Mutating an antibody Fv against an Ancylostoma SCP domain-containing protein

The target is an SCP domain-containing protein from Ancylostoma: MFSAGLLFLVRKPISPLKQFYHRRYHLILCLCKVFLQLFNIFEMGSTFRENCDPSVGTFPNPNSVLNPLAKLIEETSGKPLYSCALEPRAYLKFVQLTPEQWNKVYGNVKYKKELVYTTEKDENDLENPRMLVEEAVAKWSDELQQIQGGKFGCIVDRKKNSHKLIYKLGCLFI

The starting heavy and light chains, each numbered sequentially, are: VH: QVQLVQSGAEVKKPGASVKVSCKASGYTFTRQAMHWVRQAPGQGLEWMGYIDLYDGNTKYNEKFKGKATMTSDTSASTAYMELSSLRSDDTAVYYCARRTPKIAGLSYWGQGTTVTVSS VL: DIVMTQSPSTLSASVGDRVTITCKASQSEEGLRAWYQQKPGKAPKLLISDPLSHQSGVPSRFSGSGSGTEFTLTISSLQPDDFATYFCQQWDGSPLTFGQGTKLEIK

This is the structural model for those sequences.
Amino acid sequence: MFSAGLLFLVRKPISPLKQFYHRRYHLILCLCKVFLQLFNIFEMGSTFRENCDPSVGTFPNPNSVLNPLAKLIEETSGKPLYSCALEPRAYLKFVQLTPEQWNKVYGNVKYKKELVYTTEKDENDLENPRMLVEEAVAKWSDELQQIQGGKFGCIVDRKKNSHKLIYKLGCLFI
Amino acid sequence: QVQLVQSGAEVKKPGASVKVSCKASGYTFTRQAMHWVRQAPGQGLEWMGYIDLYDGNTKYNEKFKGKATMTSDTSASTAYMELSSLRSDDTAVYYCARRTPKIAGLSYWGQGTTVTVSS
Amino acid sequence: DIVMTQSPSTLSASVGDRVTITCKASQSEEGLRAWYQQKPGKAPKLLISDPLSHQSGVPSRFSGSGSGTEFTLTISSLQPDDFATYFCQQWDGSPLTFGQGTKLEIK
């Protein structure tokens, strides 16, 4: 099946073009699978993260990140349960408190894992919650496979530094 | 300065409905949830629920499901709470309140709206 | 759901006294906690919240302490302005739960 643009491309060297379509077809199918899976996560609204108060941190719409993040973590780990109480704890740990202040208040609390992802984007770029989730889970892939049961909670934070936006995603596992 | 200004007192008969408004000004972010808290005469504070002013998502205390409906006008930073099928025991002061991202407590409160239900 | 129980329900004290109000959760909490003051006809005012910081304009005679299922509000030397009702609260990202209140009266 061809568009006018595709017919124009077919007039290029046949062997590279035919190989190009075959590889693109497989890539498109792979991307469609990932897209459909992420699309279902974003369309379902409430997920394993039950209606947490979204006011923690400075990200404009934290549910657009944390809901799909929570679902993807469950799908890629040993089925930990989401805990809304760990969201403000994660904010204090990763964003607000110094290690000294944290240890004074929470120094006797032990966590199985503490996972952090930090990235910068140009302030003029369109915000992309899906990409942030995918990047974080990809970075954490090996650590997530080690998680078995328990509870977890996450934060997403956004700060402006000059002309850059700095994003931080962090999760605490107990 | 963040301010929450609520609509005025209401007197209603049993079976009626009432809609209370809460306008936020002196802004930071629209992502802040607006909480609603009830206080019956001589009683303590009861959390009723919240609405996320960014996307309109709501969470209700089970006690108030079916009684209260929370909505918002995000462009005007105004939250609404409607109470239906009013009874005399719905007589109370109704507060809107919100947090800041860095603290656990409700740091900003509206002045309260007294709803009186009497025949 | 977590139940927050305050004690005492009513407390009579004199100016200059040290008073303590206790709040107990029905189970151990991972959430964050707060204390409010409310005077008749007024909205509650946030005094202290985790991580144990005062709101702007809150006098240093107010302090919070405790961990686990039990935490306290202490007023080190009562002033006339401190006679009010006090509420504890916990927050775990959803829902909020308030204690039933402690009325602090002049002896």

All structures and outcomes here are computed predictions, and none has been checked by experiment.

Q: What happens with tyrosine in place of heavy Arg99?

A: Predicted affinity decreases sharply, so the starting design remains the parent sequence. Arginine forms a salt bridge with target Asp53 and rests against Ser55, whereas the mutant cannot be placed reliably. A neutral ring probably cannot replace that charge pairing.

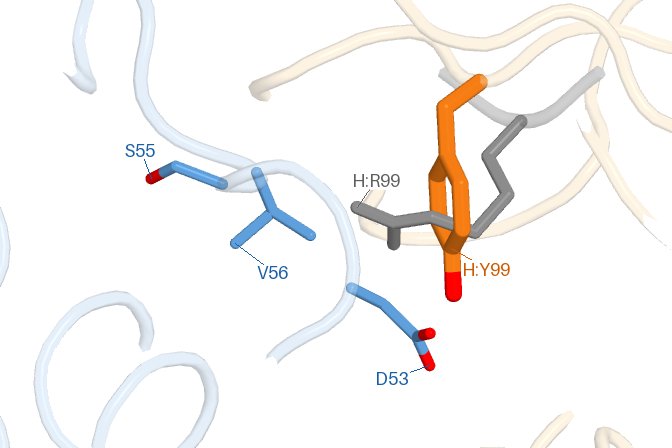
Tyrosine (orange) in place of heavy Arg99 (gray), with target Asp53, Ser55 and Val56 in blue. Each close-up shows one of several predicted models, with close polar atoms joined by dashes; the discussion ignores those that don't recur across predictions.

Q: What about phenylalanine in place of light Leu32?

A: This mutant outperforms in silico and becomes the parent sequence. Leucine lies against target Pro88; the ring meets Ala85 instead, and light Glu29 gains a salt bridge to target Lys151. The larger hydrophobic group may suit this nonpolar helical patch.

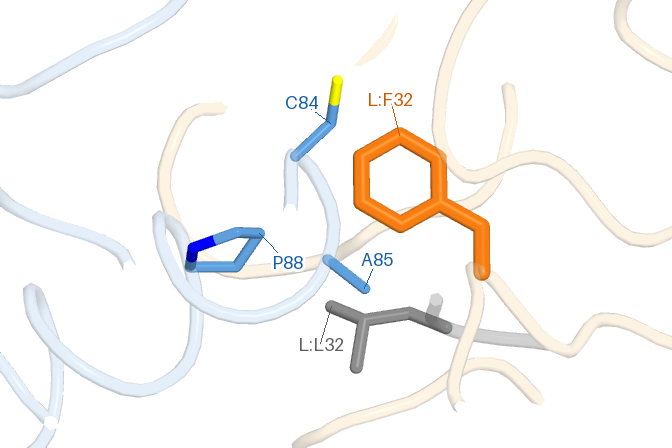
Phenylalanine in place of light Leu32, overlaid near target Cys84, Ala85 and Pro88.

Q: How does asparagine in place of heavy Tyr50 fare, together with glutamine in place of heavy Pro101?

A: The pair is inferior by the score and is dropped. Asparagine hydrogen-bonds to target Asp53, replacing tyrosine's packing and its bond to the Cys52 backbone. Glutamine bonds to the target's Gly57 backbone but gives up proline's contact with Val56 and Tyr91. Lost packing may outweigh the new bonds, though neither mutation can be blamed alone.

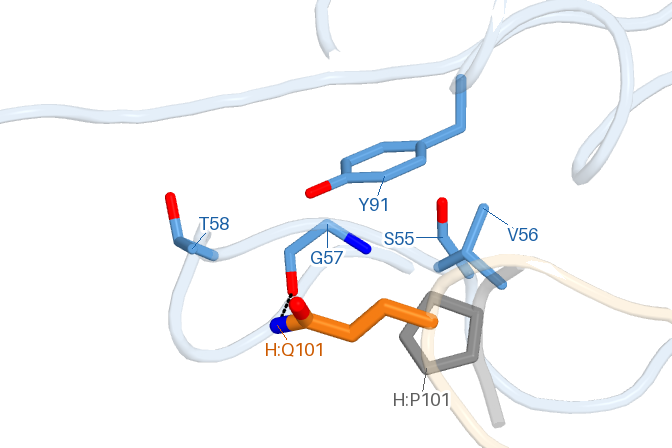
Glutamine in place of heavy Pro101, with target Val56, Gly57 and Tyr91.

Q: And glutamate in place of heavy Arg99?

A: By the model, this mutant is far less likely to bind, and its position on the target is uncertain. An acid would repel target Asp53, arginine's salt-bridge partner. Together with the tyrosine result, this argues for keeping the positive charge.

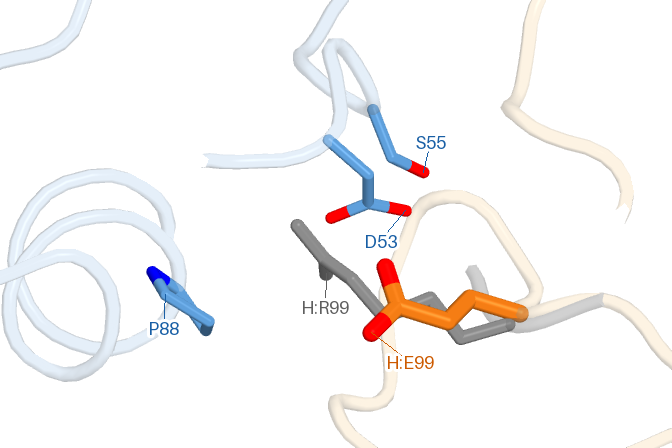
Glutamate in place of heavy Arg99, overlaid on the parent complex near target Asp53, Ser55 and Pro88.

Q: What does asparagine in place of heavy Tyr54 do?

A: It underperforms in silico, so tyrosine stays. The ring lies against target Pro60 and Asn61, while asparagine only grazes Pro60, and several contacts elsewhere disappear. This loop seems to favor a broad packing surface.

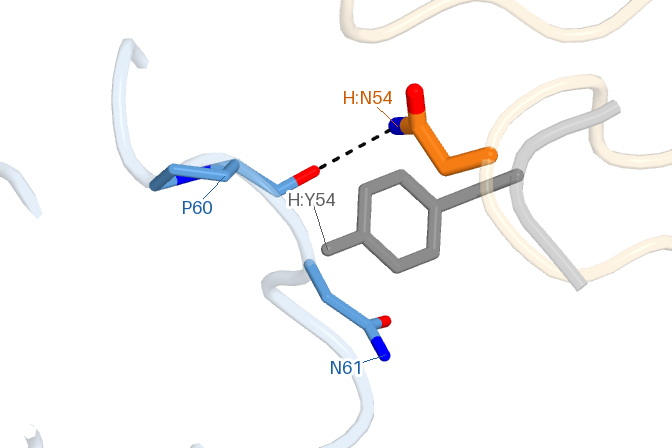
Asparagine in place of heavy Tyr54, with target Pro60 and Asn61.

Q: What follows from isoleucine in place of light Asp92?

A: Predicted affinity decreases greatly, and the mutation is discarded. Aspartate hydrogen-bonds to target Ser83 and the backbone of Cys84 and Ala85, and pairs with Lys151. A hydrocarbon side chain can do none of this, which may explain why no dependable complex emerges.

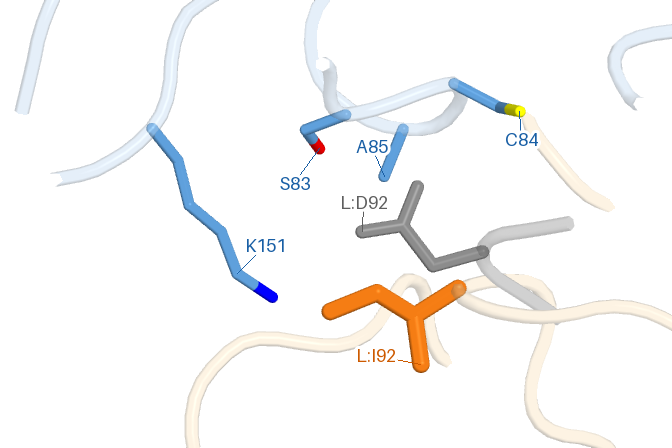
Isoleucine in place of light Asp92, overlaid on the parent complex near target Ser83, Cys84, Ala85 and Lys151.

Q: How about arginine in place of heavy Asp52, with isoleucine in place of heavy Ala104?

A: The mutant is less likely to bind, by the model, and neither mutation is kept. Arginine still touches target Pro54 but trades a hydrogen bond with Asn63 for bonds to the Glu50 and Cys52 backbone. Isoleucine presses on target Pro88, which alanine scarcely reaches. However, the antibody shifts, costing heavy Tyr50 its backbone bond and heavy Tyr54 its packing, perhaps more than the new contacts repay.

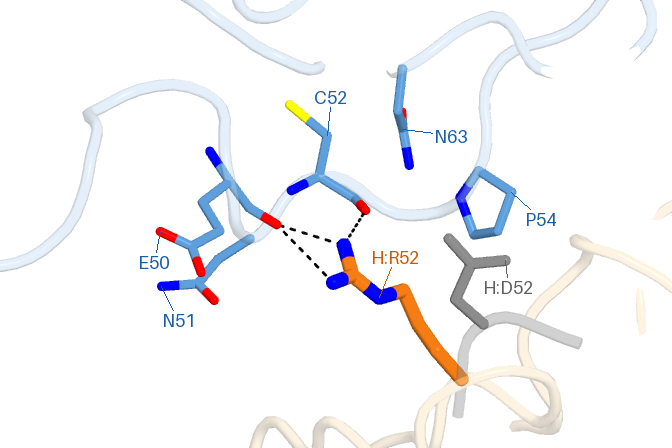
Arginine in place of heavy Asp52, with target Glu50, Cys52, Pro54 and Asn63.

Q: What happens with serine in place of light Gly93?

A: The result is far inferior by the score, so glycine remains. Glycine just brushes target Phe48, Asn51 and Cys84; with serine, the model finds no convincing placement. Such faint contacts explain little, but a side chain may crowd the site or distort the loop.

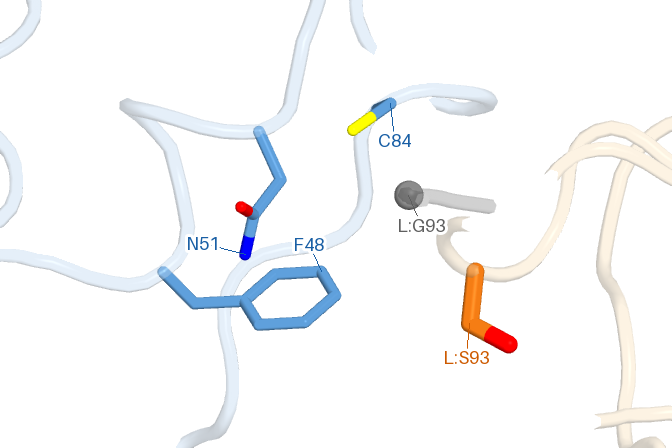
Serine in place of light Gly93, overlaid on the parent complex near target Phe48, Asn51 and Cys84.

Q: And serine in place of heavy Lys102?

A: Predicted affinity increases, making this the parent sequence. Lysine reaches target Gln96, while serine nestles against Tyr91 and Leu92. Heavy Arg99 gains a bond to the target's Ser55 backbone, although heavy Arg31 loses its bond to target Gly57 and light Glu29 its salt bridge. The shorter residue may let the loop settle closer.

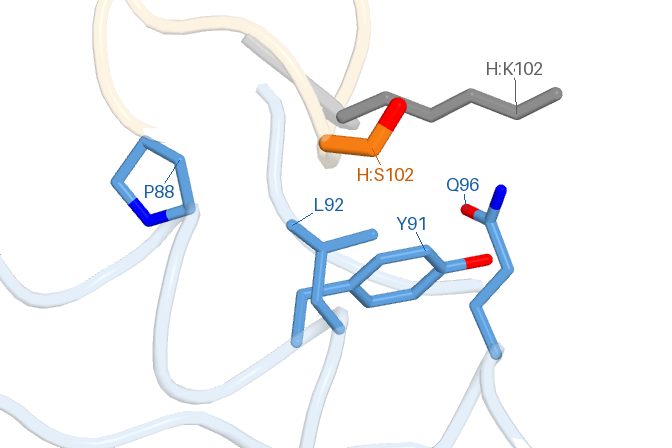
Serine in place of heavy Lys102, with target Tyr91, Leu92 and Gln96.

Q: What comes of histidine in place of heavy Arg31, plus serine in place of heavy Ile103?

A: The pair is superior by the score, and both mutations join the parent sequence. Histidine leans on target Pro60, where arginine only skims Pro54 and Ser55. Serine, like isoleucine, hardly meets target Pro88. Light Asp50 and Leu52 engage target Tyr106 as light Pro51 loses its helix contacts. The credit cannot be assigned to either mutation alone.

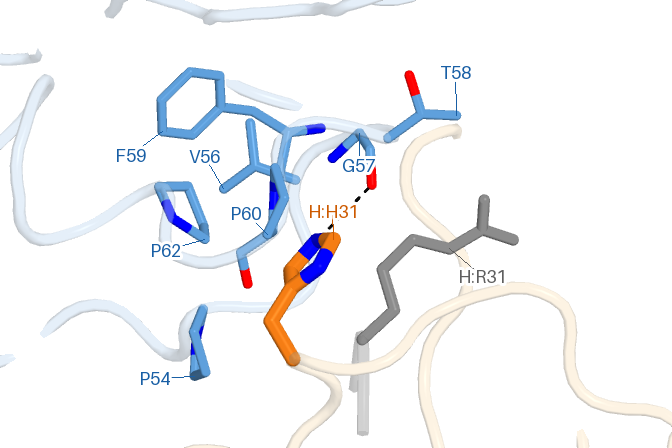
Histidine in place of heavy Arg31, with target Pro54, Gly57 and Pro60.

Q: How does asparagine in place of heavy Ala104 fare?

A: Predicted affinity is essentially unchanged, and alanine is retained. Asparagine turns a glancing contact with target Pro88 into packing and bonds to the Ala85 backbone. Light Pro51 regains its contacts, but those to target Tyr106 vanish, so gains and losses may cancel.

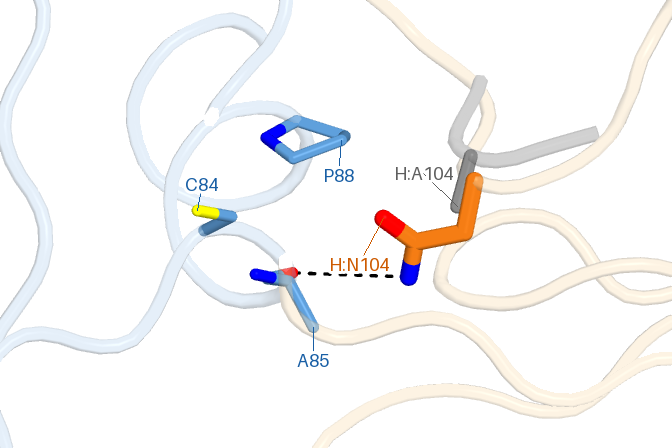
Asparagine in place of heavy Ala104, with target Cys84, Ala85 and Pro88.

Q: What about leucine in place of heavy Pro101?

A: This mutant underperforms in silico and is set aside. Leucine keeps proline's contacts with target Val56, Gly57 and Tyr91 and adds Ser55, yet light Asp50 and Leu52 let go of target Tyr106. Proline's rigidity may matter more than extra surface.

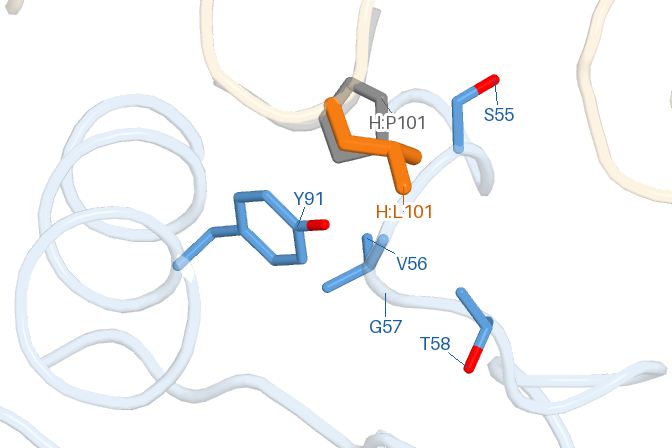
Leucine in place of heavy Pro101, with target Ser55 to Thr58 and Tyr91.

Q: What if leucine in place of heavy Pro101 comes with threonine in place of light Ser94?

A: By the model, the combination is less likely to bind than the parent sequence, which stands. Leucine packs as before. Serine's hydrogen bonds to the target's Asn51 backbone disappear, and threonine merely grazes Phe48. Its branched side chain may fit poorly, but its own effect is not isolated.

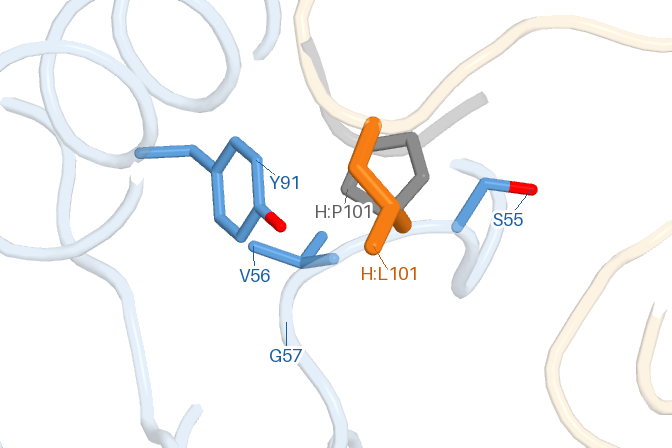
Leucine in place of heavy Pro101, with target Ser55, Val56, Gly57 and Tyr91.

Q: What does serine in place of heavy His31 do?

A: The two are about level by the score, and histidine stays. Packing against target Pro60 gives way to a faint touch on Ser55, suggesting that the histidine ring is dispensable.

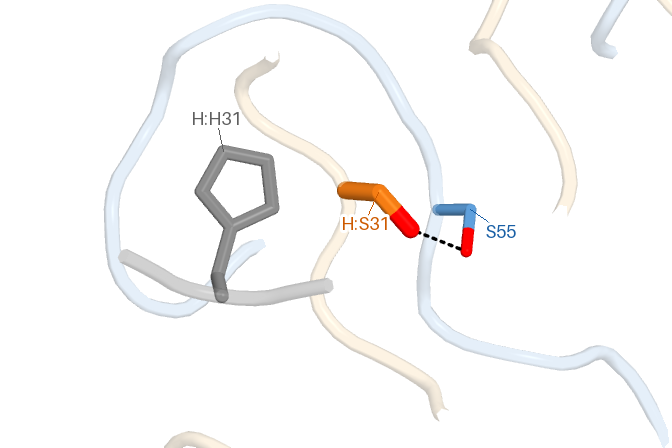
Serine in place of heavy His31, overlaid near target Ser55.

Q: And aspartate in place of light Gly93?

A: Predicted affinity decreases, so glycine is kept. Its faint contacts go, aspartate finds no lasting partner, and neighboring light Asp92 loses its bonds to target Ser83 and Cys84. As with serine here, an added side chain plausibly disturbs the loop.

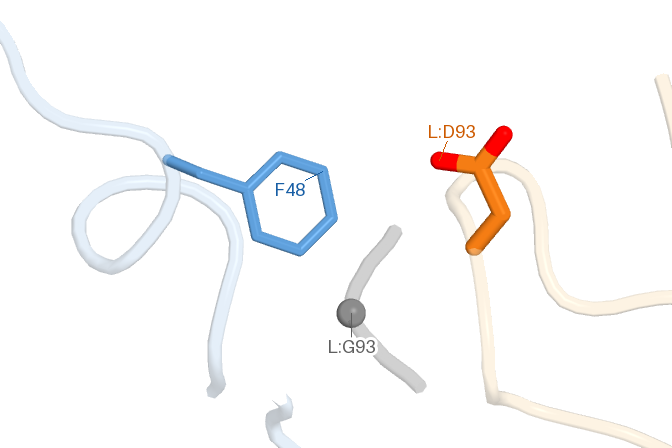
Aspartate in place of light Gly93, overlaid near target Phe48.

Q: What happens with aspartate in place of light Gly31?

A: The mutant performs comparably in silico and is not adopted. Glycine brushes target Ala85; aspartate brushes Arg89 without forming a salt bridge. Light Pro51 gains packing while light Asp50 and Leu52 lose target Tyr106, apparently an even trade.

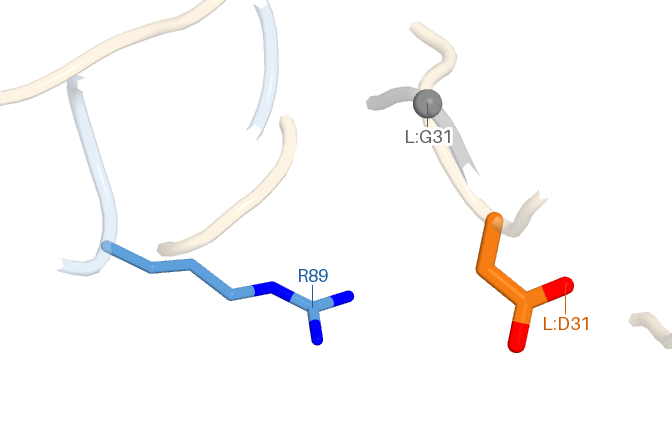
Aspartate in place of light Gly31, overlaid near target Arg89.

The best design carries light Phe32 and heavy His31, Ser102 and Ser103, and by the model is far more likely to bind than the start: VH: QVQLVQSGAEVKKPGASVKVSCKASGYTFTHQAMHWVRQAPGQGLEWMGYIDLYDGNTKYNEKFKGKATMTSDTSASTAYMELSSLRSDDTAVYYCARRTPSSAGLSYWGQGTTVTVSS VL: DIVMTQSPSTLSASVGDRVTITCKASQSEEGFRAWYQQKPGKAPKLLISDPLSHQSGVPSRFSGSGSGTEFTLTISSLQPDDFATYFCQQWDGSPLTFGQGTKLEIK

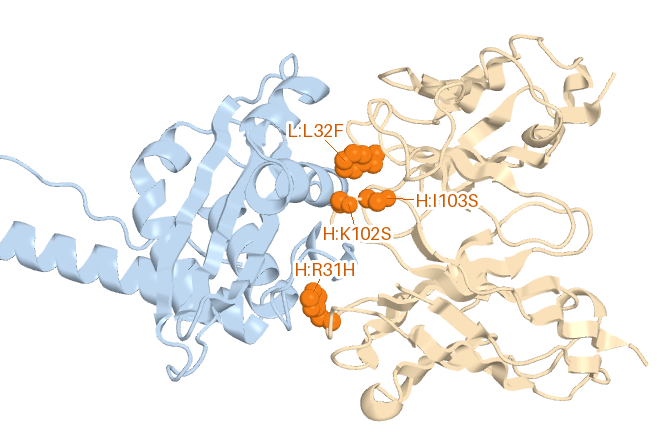
The whole final complex, with the target pale blue, the antibody pale orange and the mutated side chains as orange spheres.

Against this target, the predictions favor a positive charge, heavy Arg99, facing target Asp53, and a hydrogen-bonding acid, light Asp92, facing target Ser83 to Ala85. They favor aromatic rings at heavy 54 and light 32, against the target's Pro60 loop and Ala85 helix, along with proline at heavy 101, a small serine at heavy 102 and glycine at light 93. Heavy His35, heavy Tyr50 and light Ser94 supply further modelled hydrogen bonds to target Asn51 through Asp53.

Heavy 31, heavy 104 and light 31 each tolerate some change. The predictions discourage removing either anchoring charge, adding a side chain at light 93, or gaining local contacts at the expense of established ones elsewhere.